Editing a nanobody against a Pleurocapsa response regulator

The target was a response regulator from Pleurocapsa sp. PCC 7319.

Target sequence, possibly a single domain: MINSILVVEDNEELQLLYKLVLELAGYQVATVNNEINILDFVEKIRPQLILMDTMMSGINGLQISRKIKENFDNRSLPVLLVSAINGIKDRQLADSKADSIIYKPFNPNDLTSQVKKLISH

Starting nanobody, numbered sequentially along the chain: QVQLVESGGGLVQAGGSLRLSCAVSGRTSDIKEVGWFRQAPGKEREFVATIRWRSGTTLYADSVKGRFTISRDTAKNMVFLQMNSLKIEDTALYYCAVTDMLLLQNPHNPGLYDYWGQGTQVTVSS

Here is the predicted structure of the unmutated complex.
């Protein structure tokens, strides 16, 4: 089975970029923006990793990550954060329960390498 | 790529102290975290401590908290493990390891570390 990734991003151009990069690396990619109940969507598609942009209109990706992880069934589900903001405090990152974070700008190989490590371990 | 060389292991009596060093060389600009792991004969590799390279934020395994201190010297690309109040159960081959990931939840998972040293033996005698 090809591993599936959920990309949570409300910027359509970035959403397409993430989808293209990950599909070229061999993943199946589902995308969602902030208009859908993200928690319900995670339960529906049961991805193997969530790529979560922290800066979405009206939505705090750190809080969404925390809510996903608070569900016992999702404790082992990797959440990789993507952020344009460098210097999010360690306490905020810890409270999100996310597994790692990548800061923009990044090259596509860094993204796919971290996704591979998180899914495989 | 990155190379790691541990030193400072040896034989020490219970209650004693040792300081381990890890020299990090090569392409070091991508390093995000450095950790110490240990492996006793017949056991699986066990997390000991980690330090975030830039911030200096540390995390310790419960079994060593209060006795061991991890530190780093970013100018010299060195990481250290000060081990005090050593116990017989601390006997192991000690490895340093690096990752280019910020490990927010699973610093204890050796599979997330990219490069490993060869290890330095610590033997604690009664």
């Amino acid at each position: 089975m090809i591993n599936s990734i959920l990309v949570v991003e409300d910027n359509e151009e970035l959403q397409l970029l993430y989808k293209l990069v990950l599909e070229l690396a061999g993943y199946q990619v589902a995308t969602v923006n902030n208009e859908i109940n993200i928690l319900d969507f995670v339960e529906k598609i049961r991805p193997q990793l969530i790529l979560m942009d922290t800066m979405m209109s009206g939505i705090n990706g750190l809080q969404i990550s925390r809510k996903i992880k608070e569900n016992f069934d999702n404790r082992s589900l990797p959440v990789l954060l993507v952020s344009a903001i460098n210097g999010i405090k360690d306490r905020q990152l810890a409270d999100s329960k996310a597994d790692s974070i990548i800061y923009k700008p990044f090259n596509p190989n860094d993204l796919t390498s971290q996704v591979k490590k998180l899914i495989s371990h | 790529q990155v190379q790691l060389v541990e030193s400072g292991g040896g034989l020490v009596q219970a209650g004693g102290s040792l300081r381990l060093s890890c020299a990090v060389s090569g392409r070091t600009s991508d390093i995000k975290e450095v950790g110490w792991f240990r492996q006793a004969p017949g056991k699986e590799r066990e997390f000991v401590a980690t330090i975030r390279w830039r911030s200096g934020t540390t995390l310790y395994a419960d079994s060593v908290k209060g006795r061991f201190t991890i530190s780093r010297d970013t100018a010299k690309n060195m990481v250290f493990l000060q081990m005090n109040s050593l116990k017989i159960e601390d006997t192991a081959l000690y490895y340093c390891a690096v990752t280019d990931m910020l490990l927010l939840q699973n610093p204890h998972n050796p599979g997330l570390y990219d490069y490993w040293g060869q290890g330095t033996q610590v033997t604690v005698s009664s």

All structures and binding outcomes described here were computed rather than measured.

In round 1, the D100->N variant was predicted to bind about as strongly as the starting nanobody, which remained the incumbent. Binder D100, in CDR3, formed a salt bridge with target K117, and asparagine replaced it with a hydrogen bond to the same lysine. A neutral partner of similar size apparently sufficed.

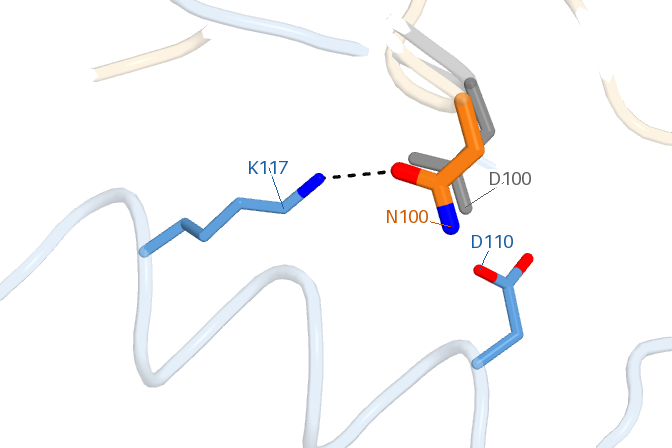
D100->N beside target D110 and K117, with the old side chain gray, the new one orange and target residues blue. The close-ups each come from a single predicted structure, whose polar contacts are dashed; only those that persist from model to model count as bonds in the text.

In round 2, variant T57->N + L112->Q behaved as a compromised binder in the predictions. In CDR2, asparagine preserved threonine's hydrogen bond to target D90. In CDR3, leucine had rested against target K117 and H121, whereas glutamine only grazed H121, and binder N109 lost its hydrogen bond to that histidine's backbone. Lost packing was a plausible cause, though neither edit was tested alone.

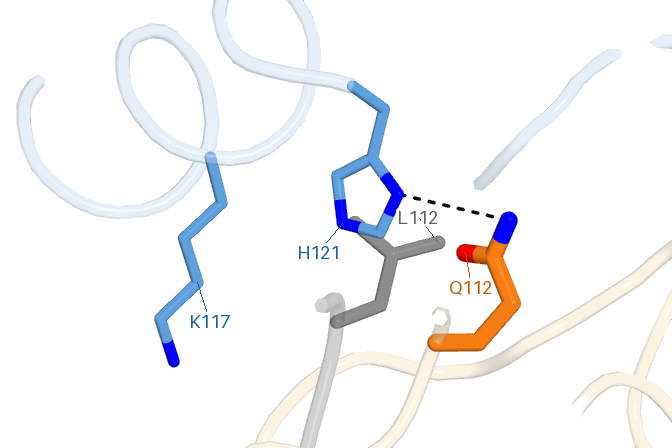
L112->Q beside target K117 and H121.

In round 3, the L102->I variant ranked higher than the incumbent for predicted binding and replaced it. This CDR3 residue kept its backbone hydrogen bond to target S100 and its packing against target I101, and now also reached target Y103. Isoleucine branches closer to the backbone than leucine, a shape that probably fitted this target strand better.

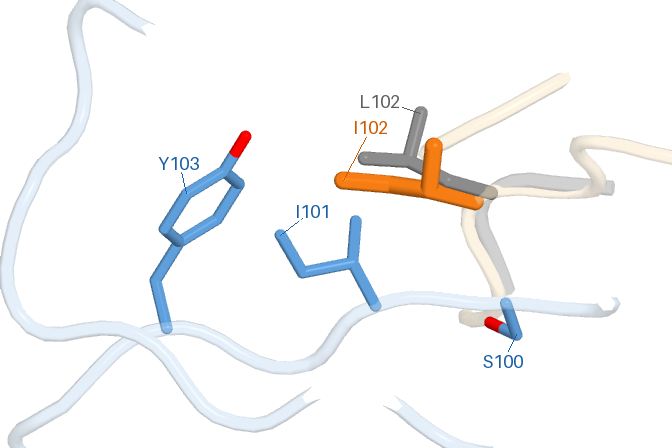
L102->I with target S100, I101 and Y103.

In round 4, T57->R produced roughly equivalent predicted binding and was not kept. Arginine lay against target D90 and turned the hydrogen bond into a salt bridge, while binder Q105 lost a hydrogen bond to the backbone of target A94. Pairing charges means stripping water from them, so a new salt bridge need not bring a net gain.

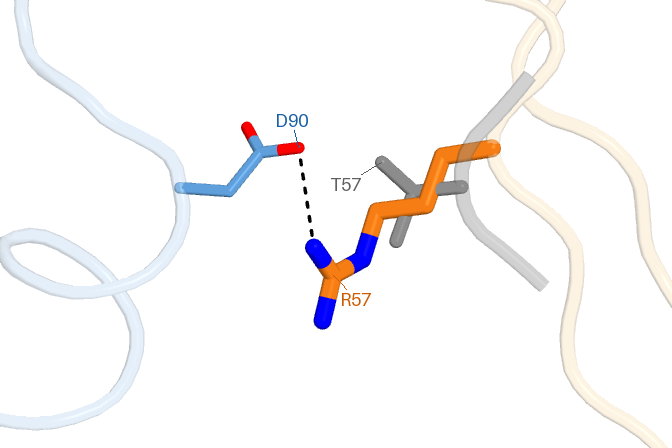
T57->R beside target D90.

In round 5, the D100->Q variant was predicted to bind less strongly than the incumbent. The salt bridge to target K117 disappeared, leaving only a glancing contact with target Q114. Since asparagine had been tolerated, the likely problem was geometry more than charge: the longer glutamine did not engage the lysine.

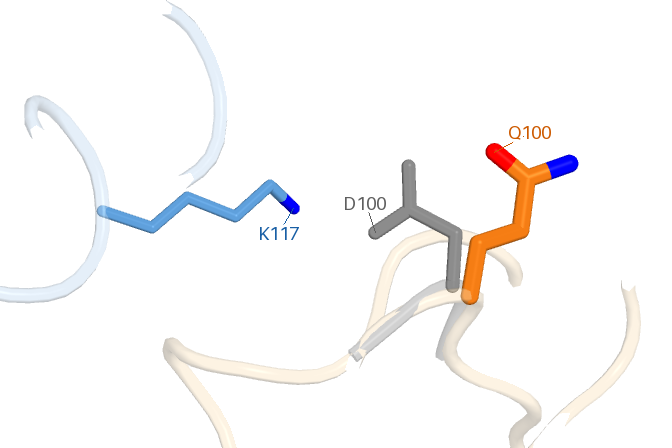
D100->Q beside target K117.

In round 6, variant R52->G + S55->A was modelled as a poorer binder. Binder R52 had formed a salt bridge with target D90, which binder S55 brushed, and neither replacement kept a stable contact. Binder Q105 also lost its hydrogen bond to the backbone of target A98. The missing CDR2 salt bridge seemed the likeliest cause, but the paired edits left this unproven.

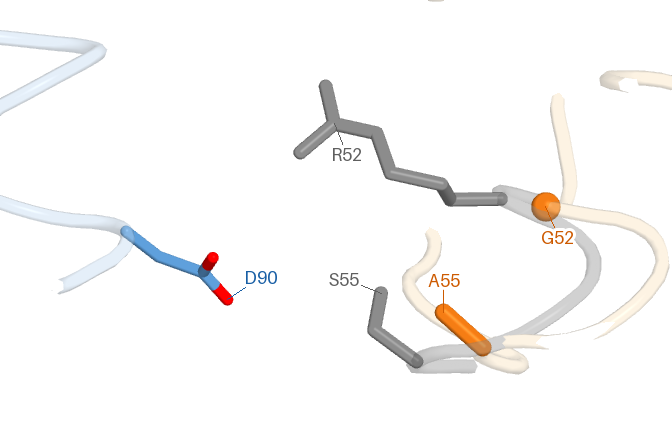
R52->G + S55->A with target D90.

In round 7, the N106->S variant ranked higher for predicted binding and became the incumbent, carrying L102->I with it. The CDR3 asparagine had only skimmed target D99, and serine made no lasting contact. The contacts did not explain the gain.

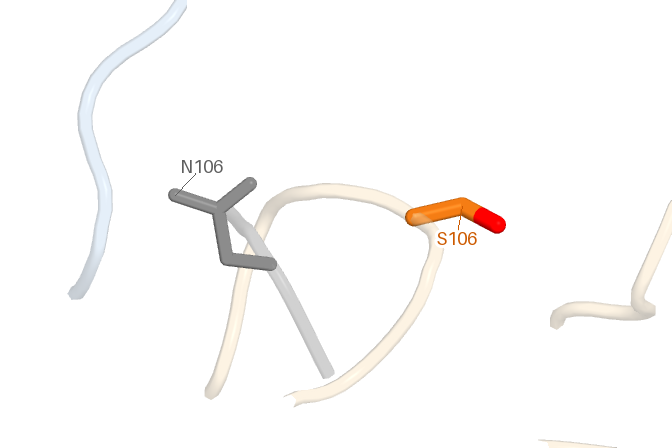
N106->S, with the old binder laid onto the new pose and no target residue near enough to draw.

In round 8, T57->Y + M101->Y produced far looser predicted binding. Binder Y57 still leaned on target D90 but lacked threonine's hydrogen bond, although binder S55 gained one. Binder M101 had nestled against Q114, K117 and L118 on a target helix, and its replacement missed L118. Binder Q105 gained packing with target A98, but binder L112 left target K117 and binder N109 lost its bond to target H121. The bulky rings may have fitted poorly at either position or both.

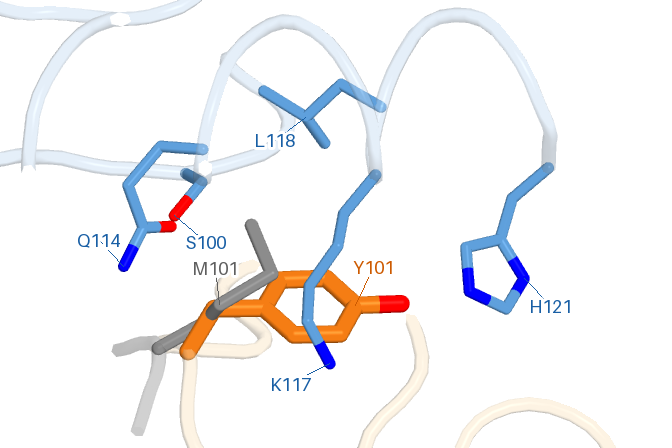
M101->Y among target S100, Q114, K117, L118 and H121.

In round 9, the R54->S + M101->E variant was predicted to bind less strongly. Neither residue at binder position 54 held a stable contact. Glutamate gained a salt bridge to target K117 and a hydrogen bond to target H121, but gave up methionine's packing against target Q114 and L118. Binder R52, S55 and D100 gained contacts, while N109, G111 and L112 lost some. The new polar bonds apparently did not repay the lost packing, though the edit at position 54 could also have contributed.

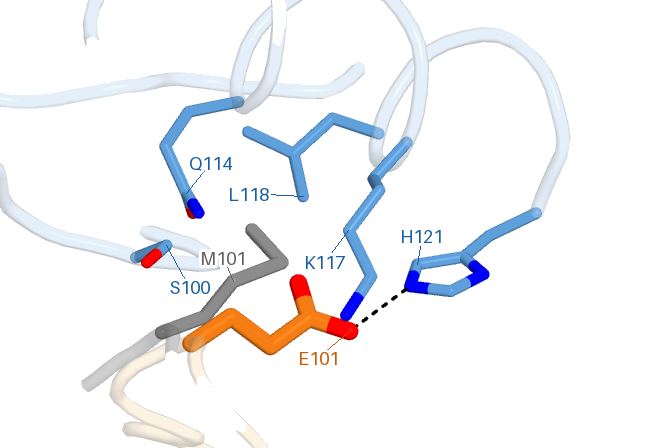
M101->E among target S100, Q114, K117, L118 and H121.

In round 10, variant E33->Q behaved as a weaker binder in the predictions. This CDR1 position had no persistent target contact in either form. Elsewhere, binder D100 gained a backbone hydrogen bond to target Q114, binder L104 lost touch with target I101, and binder Q105 exchanged its bond to target A94 for packing against target D99. These mixed shifts gave no clear explanation.

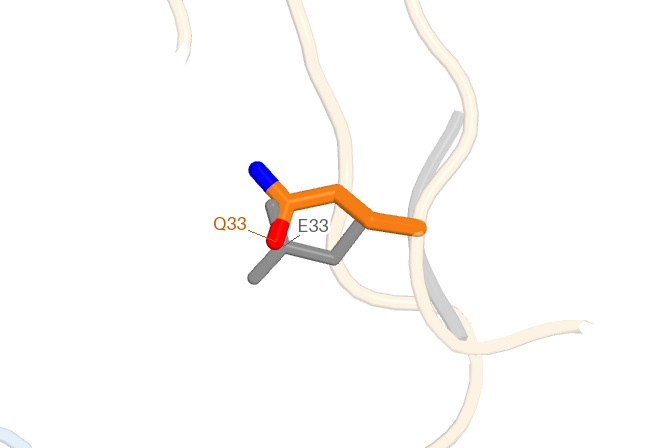
E33->Q, with no target residue near enough to draw.

In round 11, the H108->D variant ranked far lower than the incumbent for predicted binding. Neither side chain engaged the target steadily, but the neighbouring binder N109 lost its hydrogen bond to the backbone of target H121. The added negative charge may have disturbed CDR3, although the contacts hardly accounted for so large a drop.

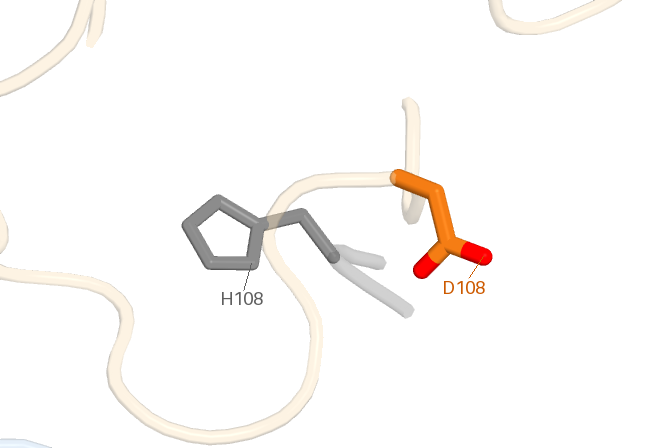
H108->D, with no target residue within drawing range.

In round 12, Q105->D produced looser predicted binding. The CDR3 glutamine had donated hydrogen bonds to the backbone of target A94 and A98. Aspartate still lay against target K97 and made a main-chain bond with A98, but the side-chain bonds were gone. It is shorter and cannot normally donate to backbone carbonyls, which probably made it a poor match here.

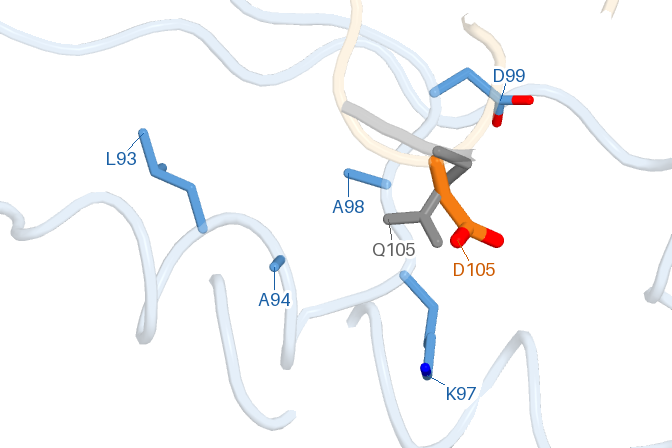
Q105->D with target L93, A94, K97, A98 and D99.

In round 13, the E33->Q + P107->V variant was predicted to bind more strongly, and both edits joined the incumbent. Neither position made a stable target contact before or after. However, binder Q105 traded its side-chain hydrogen bonds for packing and a main-chain bond with target A98, and binder S106 gained a hydrogen bond to the backbone of target D99. Because E33->Q alone had been unfavorable, the gain pointed to P107->V, by itself or in combination. Removing proline's rigid ring may have let CDR3 settle against the target loop.

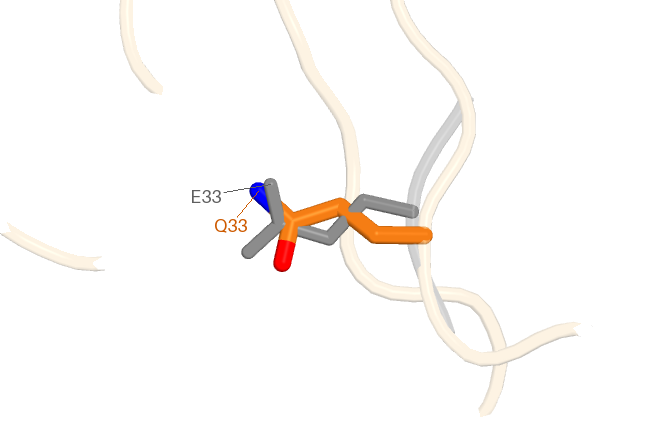
E33->Q in close-up, with no target residue close enough to show.

In round 14, variant L112->Y + D114->F behaved as a severely compromised binder in the predictions. Tyrosine shifted leucine's packing from target K117 and L118 to L118 and H121. Phenylalanine touched K117 but could not reproduce aspartate's salt bridge. Farther away, binder R52 lost its salt bridge to target D90, binder T57 its packing there, and binder Q105 its main-chain bond to target A98. Together, the aromatic residues seemed to unsettle much of the interface.

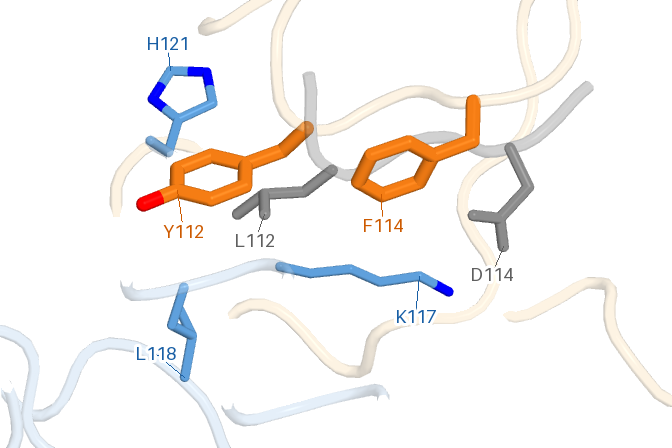
L112->Y + D114->F beside target K117, L118 and H121.

In round 15, the M101->E variant ranked far lower than the incumbent for predicted binding. Glutamate, now tested alone, formed a salt bridge with target K117 and retained packing with target Q114, but again missed target L118. Binder I102 lost its backbone hydrogen bond to target S100, while binder Q105 and S106 gained bonds nearby. Like tyrosine earlier, glutamate failed to reproduce methionine's hydrophobic contact with L118, suggesting that this fit mattered more than another charge pair.

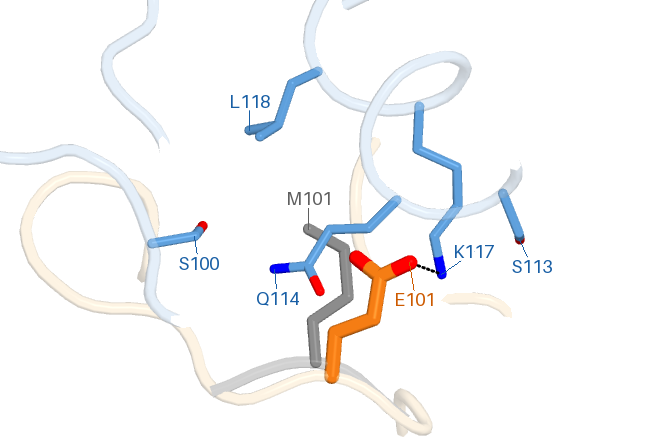
M101->E among target S100, S113, Q114, K117 and L118.

In round 16, D100->F + I102->P produced far looser predicted binding. The variant could not be placed reliably on the target, so its contacts were unknown. Binder I102 had hydrogen-bonded through its backbone to target S100 and I101, and proline lacks the amide hydrogen used in such pairing. Phenylalanine also offered target K117 no hydrogen-bonding side chain. Either change could have been responsible.

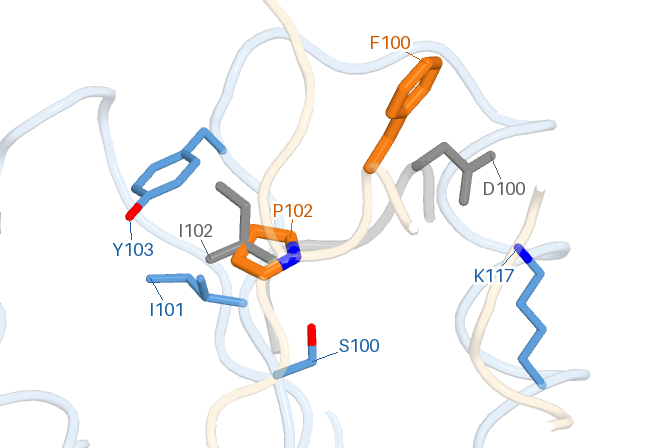
D100->F + I102->P with target S100, I101, Y103 and K117.

In round 17, the I102->M + Q105->Y variant was predicted to bind less strongly. Both positions kept their backbone hydrogen bonds, but methionine lost isoleucine's packing against target I101 and Y103. Tyrosine stayed against target K97 while losing packing with target A98, and binder T57 no longer rested on target D90. Backbone pairing apparently needed well-fitted side chains too, although the effects of the edits could not be separated.

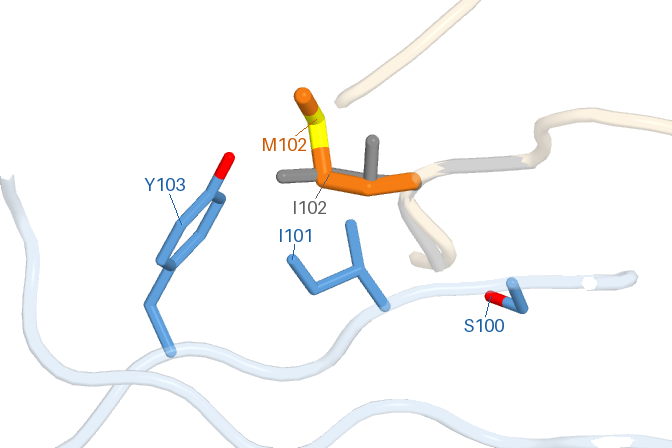
I102->M with target S100, I101 and Y103.

The best design was the incumbent from round 13, carrying E33->Q + L102->I + N106->S + P107->V. It ranked far above the starting nanobody for predicted binding, and its interface was modelled with confidence.

Final sequence: QVQLVESGGGLVQAGGSLRLSCAVSGRTSDIKQVGWFRQAPGKEREFVATIRWRSGTTLYADSVKGRFTISRDTAKNMVFLQMNSLKIEDTALYYCAVTDMILLQSVHNPGLYDYWGQGTQVTVSS

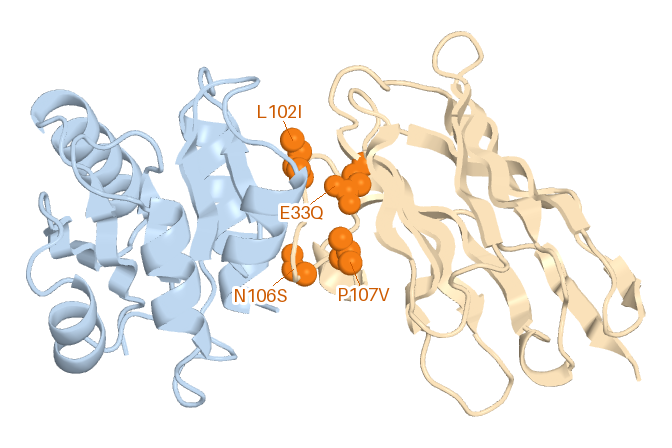
The whole final complex, with the target pale blue, the binder pale orange and side chains that differ from the start as orange spheres.

Against this target, the predictions favored a CDR3 that paired its backbone with target A98 to I101 through binder I102, L104 and Q105. Isoleucine at binder position 102 reached target Y103, leucine at 104 supplied broad hydrophobic packing, and glutamine was preferred to aspartate at 105. Serine at 106 and valine at 107 appeared to support this arrangement. On the target helix, the favored design placed the nonpolar binder M101 and L112 against K117 and L118, with short polar partners for the lysine: aspartate or asparagine at binder position 100, and aspartate at 114. In CDR2, it met target D90 with the positive R52 and a hydrogen-bond donor at 57.

The predictions disfavored acidic residues at binder positions 101, 105 and 108, and glutamine at 100. They also disfavored combinations that removed binder R52, put proline at 102, or replaced well-fitted interface side chains with aromatic rings.